The target is a helix-turn-helix domain-containing protein from Streptomyces.

Target sequence: MGGEMLPPDEAGPDDVVLSWQGADVVAVRLPQLADSLDHILAAMERKQGKPLADLDRKAKQEVVRILEARGAFSVRHGVETVASALGVSRFTVYNYLNRDKA

Starting binder sequence: SPLSAARIRQVTNFVRRFAYYIREEGISDAEIEELIPLVIARIEREYGGNVEIDDDMLAEILEEEVDAIRARQ

Here is the predicted structure of the unmutated complex.
């Protein structure tokens, strides 16, 4: 799932059309979201007072859950970016994203 | 170190959980089948047969083996 849906069958080539009709016709702005992802990760580190890589397992799972809700994994290379910040394998991130299906 | 059926099953199931993502990285089905014995051999070499291996450890090993295959491409 990974984030917001793209209606209308769907917005456009790289997403995301903002419109008055279904407010989220453009579900995600991928290039801007990628830039935002780095800023979001930095903000999370500031809030934690330490690198995300130093968080324990449960806290890392919560970071992934928050980021999924914000559409981070709809961005190209989003998984790799988050895995690098958390200091884990990308397969650990995939595993955390698949929690509800396992 | 003997291979155990439980270990084979554990690694097989773990690799298959991510088969979609591994294929998206350009790894063929034949190469995915090769990952299973490679991961098992690495576990036995590094930890022996009696150590419980959790998903995070499997994920680290799988990433290294997938990256090694991609480097050959």
């Amino acid at each position: 799932m990974g984030g917001e849906m793209l209606p209308p069958d769907e917005a456009g080539p790289d997403d995301v059309v903002l419109s008055w009709q279904g407010a989220d016709v453009v579900a995600v702005r991928l290039p801007q979201l990628a830039d935002s992802l780095d800023h979001i990760l930095a903000a999370m580190e500031r809030k934690q007072g330490k690198p995300l890589a130093d968080l324990d397992r449960k806290a890392k799972q919560e970071v992934v859950r928050i980021l999924e809700a914000r559409g981070a994994f709809s961005v190209r290379h989003g998984v790799e970016t988050v895995a690098s910040a958390l200091g884990v394998s990308r397969f650990t991130v995939y595993n955390y994203l698949n929690r509800d299906k396992a | 170190s003997p291979l155990s059926a439980a270990r084979i099953r554990q690694v097989t199931n773990f690799v298959r959980r991510f088969a979609y993502y591994i294929r998206e990285e350009g790894i063929s089905d034949a190469e995915i089948e090769e990952l299973i014995p490679l991961v098992i051999a690495r576990i036995e070499r590094e930890y022996g047969g009696n150590v419980e291996i959790d998903d995070d450890m499997l994920a680290e090993i799988l990433e290294e083996e997938v990256d090694a295959i991609r480097a050959r491409q």

Every structure and change in binding described here is computed, not measured.

What happens when the binder takes I22L in helix 1 and D56I in helix 3? Its Ile22 rests against target Phe91, and its Asp56 forms a salt bridge with target Arg57.

Result: The pair is predicted to improve binding and becomes the baseline, the design on which further mutations are made. Binder Leu22 keeps the Phe91 contact, while binder Ile56 gives up the salt bridge and only grazes target Thr92. Binder Tyr21 now meets and hydrogen-bonds to target Asn98, and binder Glu25 hydrogen-bonds to target Tyr94. Helix 1 may sit better, though neither mutation can be credited alone.

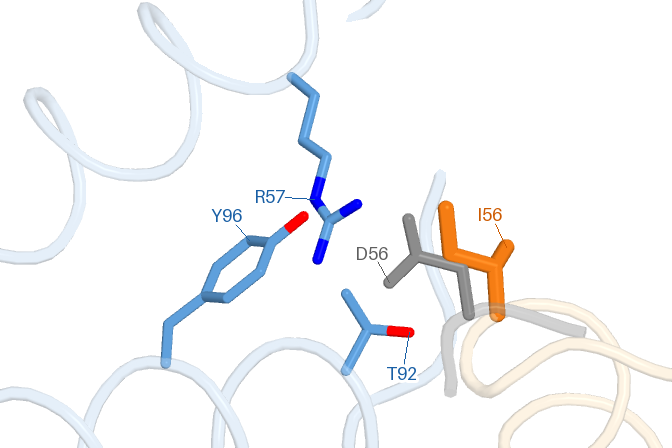
D56I beside target Arg57, Thr92 and Tyr96, with the old side chain gray, the new one orange and target residues blue. Only one of the repeated predictions is pictured each time, with dashes for its possible hydrogen bonds; the text counts only contacts that most of the models share.

How does a variant with R17G, Y21W, D55Y and E63T fare? Binder Arg17 hydrogen-bonds to target Asn95, which binder Asp55 brushes, and binder Tyr21 contacts target Tyr94 and Asn98. Binder Glu63 lies against target Ser89 and Phe91 and holds Arg90 by both side chain and backbone.

Result: These mutations are predicted to impair binding severely. No reliable bound structure emerges, so there are no new contacts to read. Glycine may loosen helix 1, and threonine lacks glutamate's charge and reach.

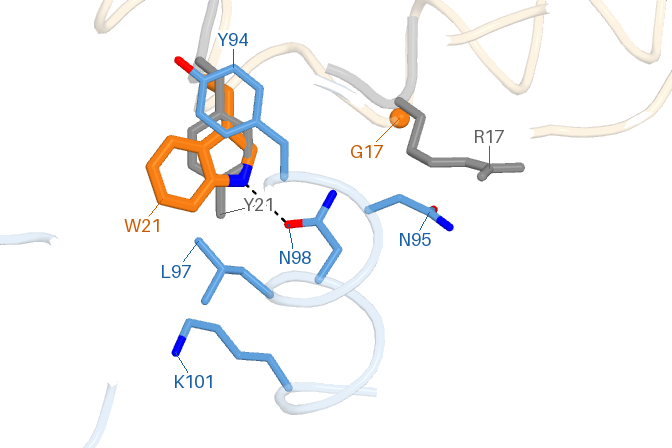
Y21W and R17G near target Tyr94, Asn95 and Asn98.

What about E25Y with L62V? Binder Glu25 pairs with target Arg90 and hydrogen-bonds to Tyr94, while binder Leu62, in helix 3, touches target Phe91.

Result: The variant is predicted to impair binding greatly, and its placement is uncertain. Tyrosine cannot supply the negative charge, and the shorter valine may leave a gap beside the target's ring; either could be responsible.

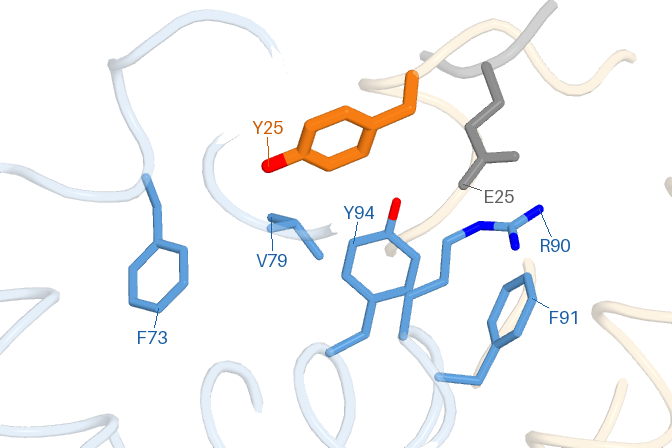
E25Y laid onto the earlier design's pose, near target Arg90, Phe91 and Tyr94.

What follows from F18A, L22I, I53L and I69V together? Binder Phe18, in helix 1, spans target Phe91, Tyr94 and Asn95, and binder Leu22 also meets Phe91. The binder's Ile53, in a loop, and Ile69, in helix 3, make no lasting target contact.

Result: Binding is predicted to be strongly impaired, with no dependable complex. Removing the ring at position 18 plausibly hollows out the interface, although that mutation is not tested alone.

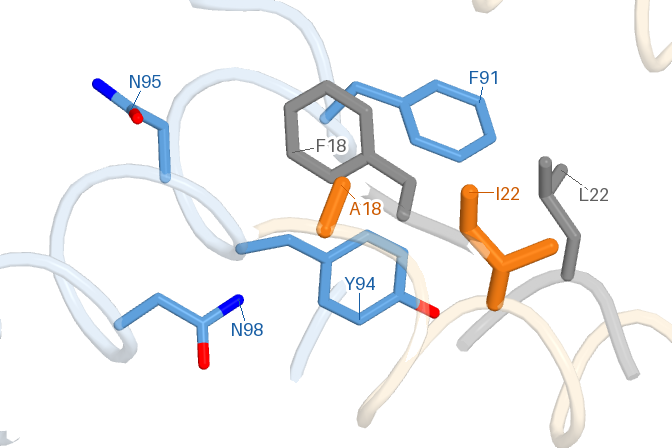
F18A and L22I with target Phe91, Tyr94 and Asn95.

Where do R17A, Y21F, E25Q and L62I lead? Binder Arg17, Tyr21 and Glu25 hydrogen-bond to target Asn95, Asn98 and Tyr94, respectively. The glutamate also bridges to target Arg90, and binder Leu62 leans on target Phe91.

Result: Together they are predicted to impair binding sharply, leaving the binder without a convincing position. Several look conservative by shape, yet the set removes charges and a hydroxyl from helix 1, which may undo its polar attachments.

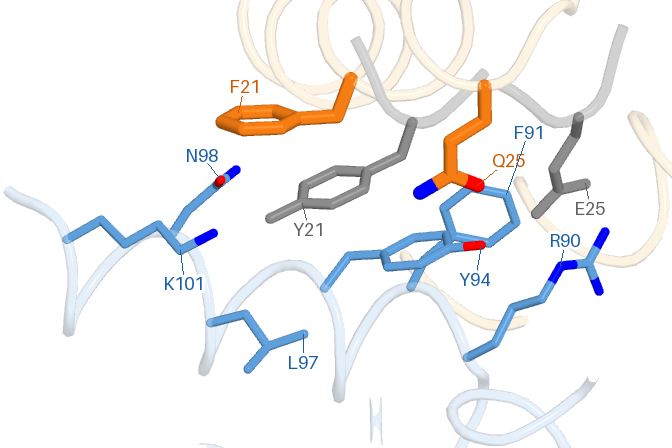
Y21F and E25Q overlaid on the earlier design's pose, with target Arg90, Tyr94 and Asn98.

What does A59G do by itself? Binder Ala59, in helix 3, nestles against target Phe91 and Thr92 and makes a backbone hydrogen bond to Ser89.

Result: Losing the methyl group is predicted to impair binding. Glycine keeps the hydrogen bond but loses the packing, and binder Tyr21 no longer rests on target Asn98. The methyl probably fills a small space, and it may also steady the helix.

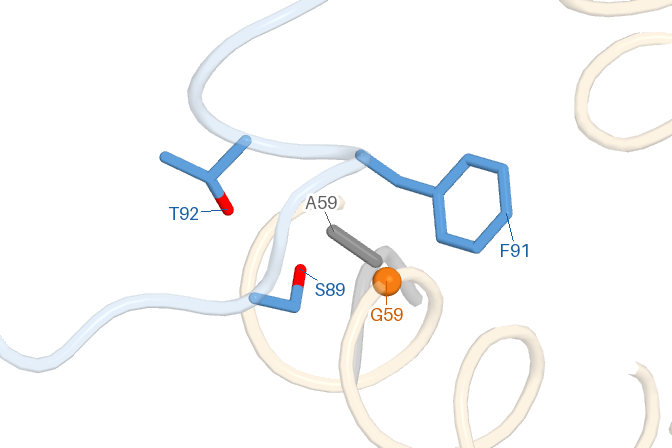
A59G beside target Ser89, Phe91 and Thr92.

How does the interface respond to R17L, F18M, L62F and V66A? Binder Arg17 hydrogen-bonds to target Asn95, while binder Phe18, Leu62 and Val66 gather around target Phe91 from helices 1 and 3.

Result: This combination is predicted to impair binding. The new residues at 18, 62 and 66 keep their predecessors' partners, binder Leu17 makes a backbone hydrogen bond to target Asn98 in place of the Asn95 bond, and binder Phe14 reaches target Phe91. The contacts do not clearly explain the decline.

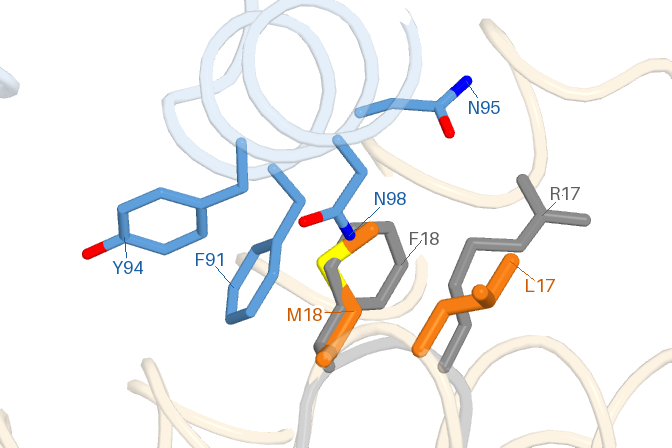
F18M and R17L with target Phe91, Tyr94, Asn95 and Asn98.

What if helix 3 receives A59D and E63R? Binder Ala59 sits close against target Phe91 and Thr92, and binder Glu63 forms a salt bridge with target Arg90.

Result: The prediction is greatly impaired binding, with no trustworthy arrangement of the chains. Arginine at 63 would probably repel target Arg90, and aspartate at 59 may push a charge into a cramped site.

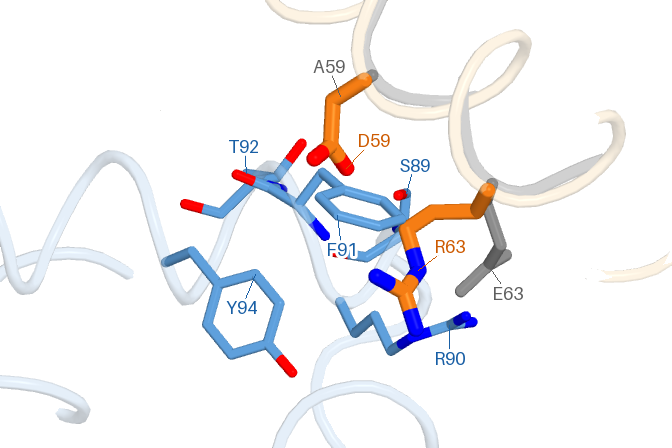
A59D and E63R placed on the earlier design's pose, near target Ser89, Arg90, Phe91 and Thr92.

And if A59D comes with I56E instead? Binder Ile56 only skims target Thr92, where binder Ala59 also rests.

Result: This variant is predicted to impair binding heavily. Yet binder Glu56 forms a salt bridge with target Arg57, and binder Asp59 keeps alanine's contacts while adding hydrogen bonds to target Thr92 and Asn95. Stripping water from a carboxylate beside target Phe91 may cost more than those bonds repay, although the mutations are not separated.

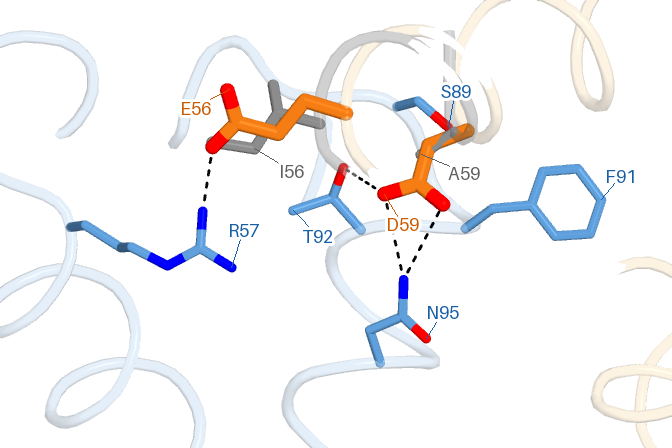
A59D and I56E with target Arg57, Phe91, Thr92 and Asn95.

What is the effect of Y21N alone? Binder Tyr21 lies along target Tyr94 and Asn98 and hydrogen-bonds to the latter.

Result: The mutation is predicted to improve binding and joins the baseline. Binder Asn21 still touches target Tyr94 and hydrogen-bonds to Asn98, though it stops packing there, and binder Glu63 gains packing against target Arg90. A compact amide may preserve the useful polar link while letting the binder settle more comfortably.

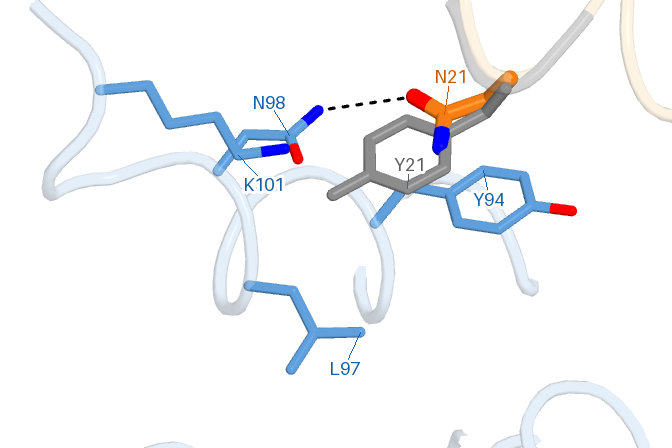
Y21N near target Tyr94, Leu97 and Asn98.

How does L22F compare with this baseline? Binder Leu22 touches target Phe91, and the mutation puts an aromatic ring in its place.

Result: On its own, it is predicted to impair binding drastically, and no reliable complex is found. Aromatic rings often pack well together, but this one probably lacks room among the side chains already surrounding target Phe91.

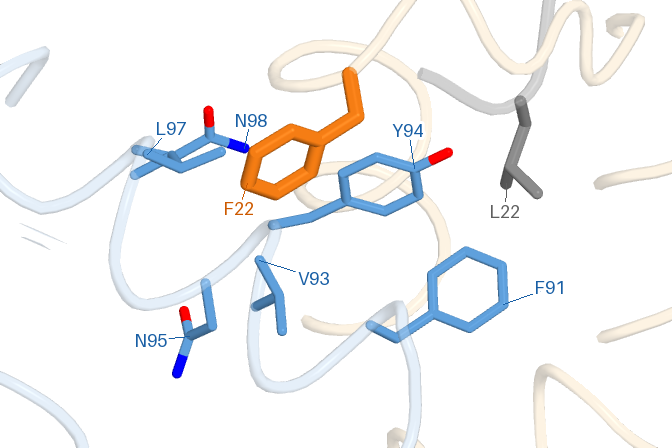
L22F superimposed on the earlier design's pose, with target Phe91 and Tyr94.

What comes of I56T, A59T, E63I and R70D, all in helix 3? Binder Ile56 now rests on target Arg57, and binder Ala59 on target Phe91 and Thr92. Binder Glu63 grips target Arg90, whose positive charge lies near that of binder Arg70.

Result: Binding is predicted to be badly impaired, and the bound geometry is unresolved. Any relief of repulsion at 70 may be outweighed by losing the glutamate at 63 or crowding position 59. Threonine and isoleucine also tend to suit helices less well than alanine does.

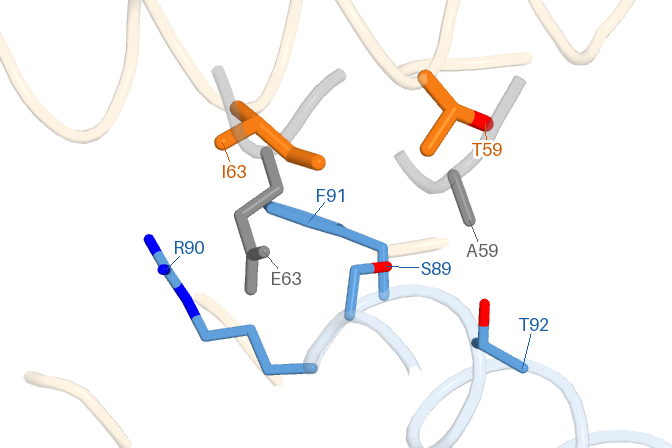
E63I and A59T beside target Ser89, Arg90, Phe91 and Thr92.

What should we expect from L22W with D55T? Binder Leu22 adjoins target Phe91, and binder Asp55, at the start of helix 3, makes only glancing contact with target Asn95.

Result: The pair is predicted to impair binding severely, yielding no credible placement. Tryptophan is the likelier cause, since phenylalanine alone already appears too bulky at 22.

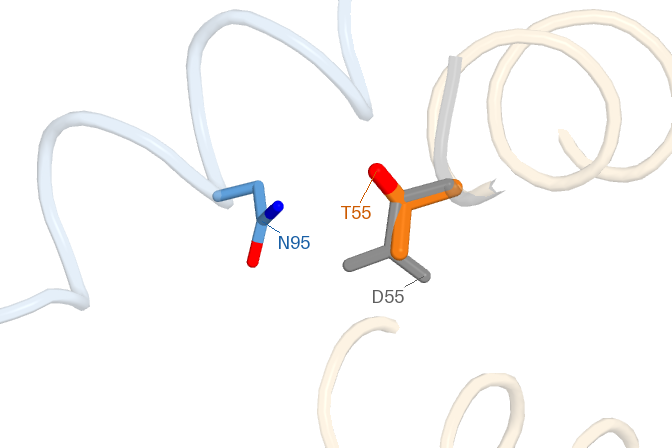
D55T laid onto the earlier design's pose, with target Asn95.

How do F18W and I56A play out? Binder Phe18 covers target Phe91, Tyr94 and Asn95, while binder Ile56 lies against target Arg57.

Result: They are predicted to impair binding greatly, and the interface cannot be modelled with confidence. Tryptophan may overfill the space at 18, while alanine offers less packing surface at 56.

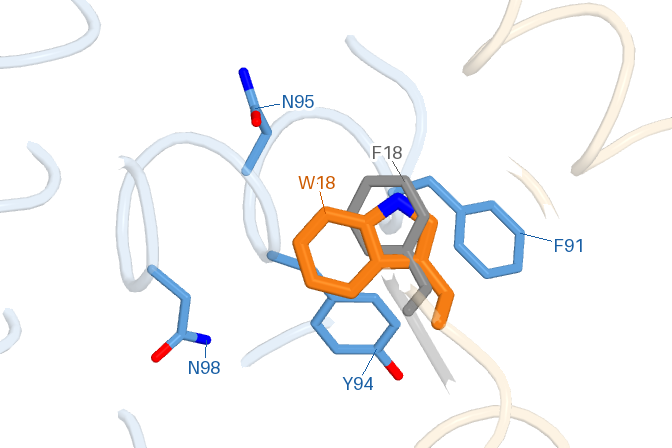
F18W among target Phe91, Tyr94, Asn95 and Asn98.

What does reversing a charge with R9E do? Binder Arg9 lies early in helix 1 and has no consistent target partner.

Result: Binding is predicted to be essentially unchanged, and the baseline keeps arginine. The glutamate finds no partner either, and binder Glu63 loses its packing on target Arg90 without evident cost. Position 9 is probably too remote to matter much.

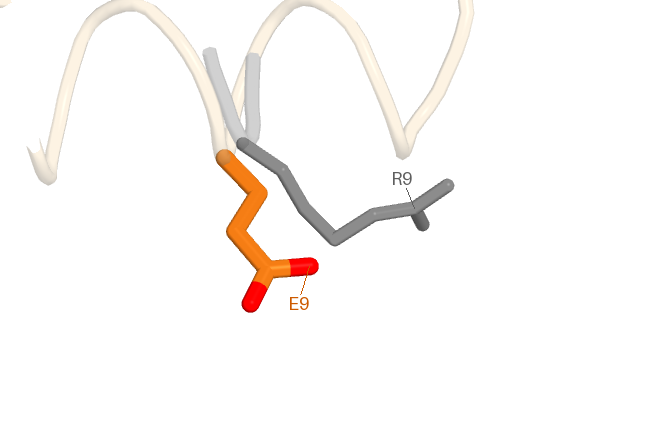
R9E, with no target residue close enough to be drawn.

What happens with F18L, R42K, D55E and A59G? Binder Phe18 and Ala59 both touch target Phe91, binder Asp55 brushes target Asn95, and binder Arg42, in helix 2, has no regular target contact.

Result: The set is predicted to improve binding, and all four mutations enter the baseline. Binder Leu18 keeps phenylalanine's partners, Lys42 remains uninvolved, and Gly59 retains only its backbone bond to target Ser89. Binder Glu55 makes a salt bridge to target Arg57 and a backbone hydrogen bond to Thr92, and both touches and hydrogen-bonds to Tyr96.

Elsewhere, binder Phe14 meets target Asn95 and binder Arg17 engages target Asn98. Target Arg90 loses its salt bridge with binder Asp67, along with its backbone bond and packing with binder Glu63. The longer acid at 55 is a plausible but unisolated source of the gain; since A59G alone is unfavorable, it may simply be carried along.

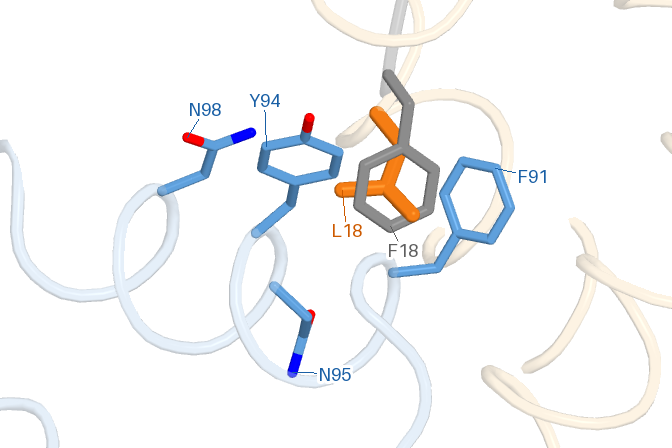
F18L with target Phe91, Tyr94, Asn95 and Asn98.

Where do L18Y, E25Y, E55D and V66A take this baseline? Binder Leu18, Glu25 and Val66 all border target Phe91, with the glutamate also bridging to Arg90. Binder Glu55 links target Arg57, Thr92 and Tyr96.

Result: The variant is predicted to impair binding sharply and has no well-defined bound position. Shortening the acid at 55 may forfeit its reach, while tyrosines remove a charge at 25 and could crowd position 18.

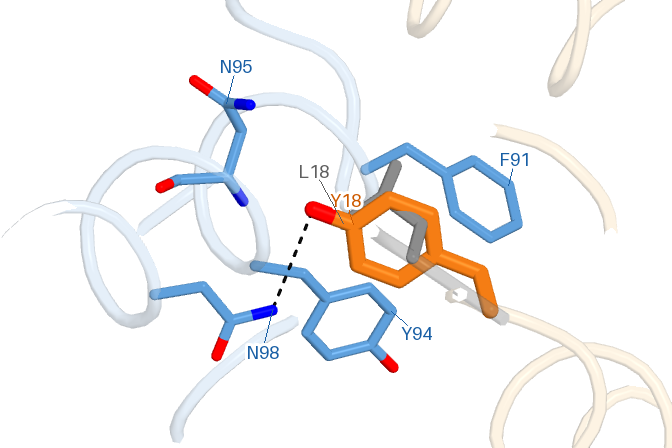
L18Y near target Phe91, Tyr94 and Asn95.

What do F14K, N21S, E25K and D54L bring? Binder Phe14 touches target Asn95, and binder Asn21 contacts target Tyr94 and Asn98. The binder's Glu25 and loop residue Asp54 pair with target Arg90 and Arg57, respectively.

Result: Strongly impaired binding is predicted, without a dependable structure. Removing acids that face target arginines, and turning one into a lysine, probably trades attraction for repulsion.

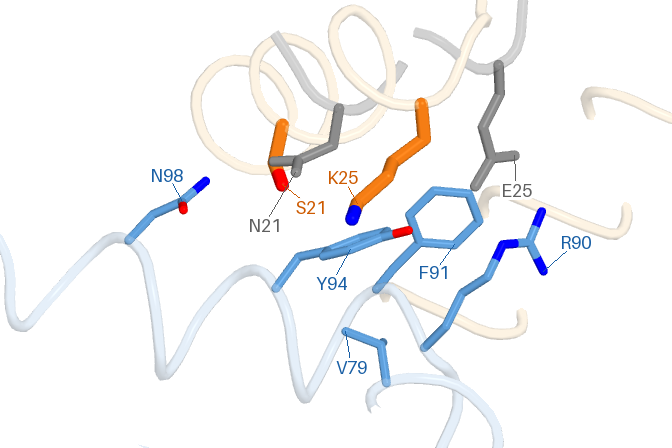
E25K and N21S overlaid on the earlier design's pose, with target Arg90, Tyr94 and Asn98.

The best design overall carries F18L, Y21N, I22L, R42K, D55E, D56I and A59G, which together are predicted to improve binding greatly over the start, with a confidently modelled interface.

Final binder sequence: SPLSAARIRQVTNFVRRLAYNLREEGISDAEIEELIPLVIAKIEREYGGNVEIDEIMLGEILEEEVDAIRARQ

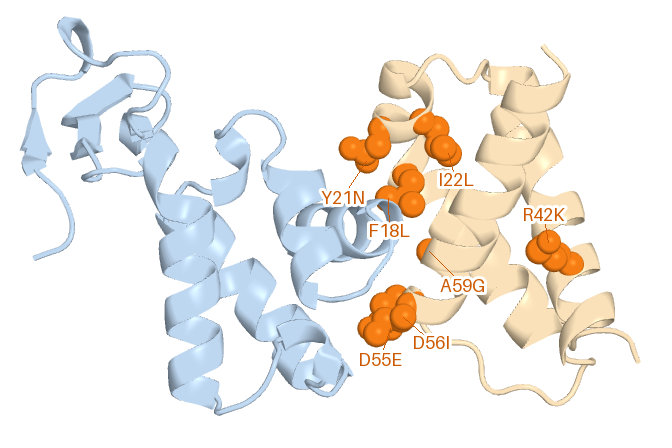
The whole final complex, with the target pale blue, the binder pale orange and side chains that differ from the start as orange spheres.

What, then, does this target want? The predictions favor a fitted hydrophobic cradle for target Phe91, built from binder Leu18 and Leu22 in helix 1 and Leu62 and Val66 in helix 3. Phenylalanine also serves at 18. Around that cradle they favor acids facing arginines: binder Glu25 and Glu63 toward target Arg90, and binder Asp54 and Glu55 toward target Arg57, with the latter acid also reaching target Tyr96. Along helix 1, a compact amide at 21 and arginine at 17 supply hydrogen bonds to target Asn98 and Asn95. Binder position 59 is best kept small, with alanine preferred to glycine in the only direct comparison.

The predictions disfavor aromatic bulk at binder position 22. Less certainly, because these mutations come in groups, they also disfavor alanine, tryptophan or tyrosine at 18, aspartate or threonine at 59, and losing the acid at 25 or 63.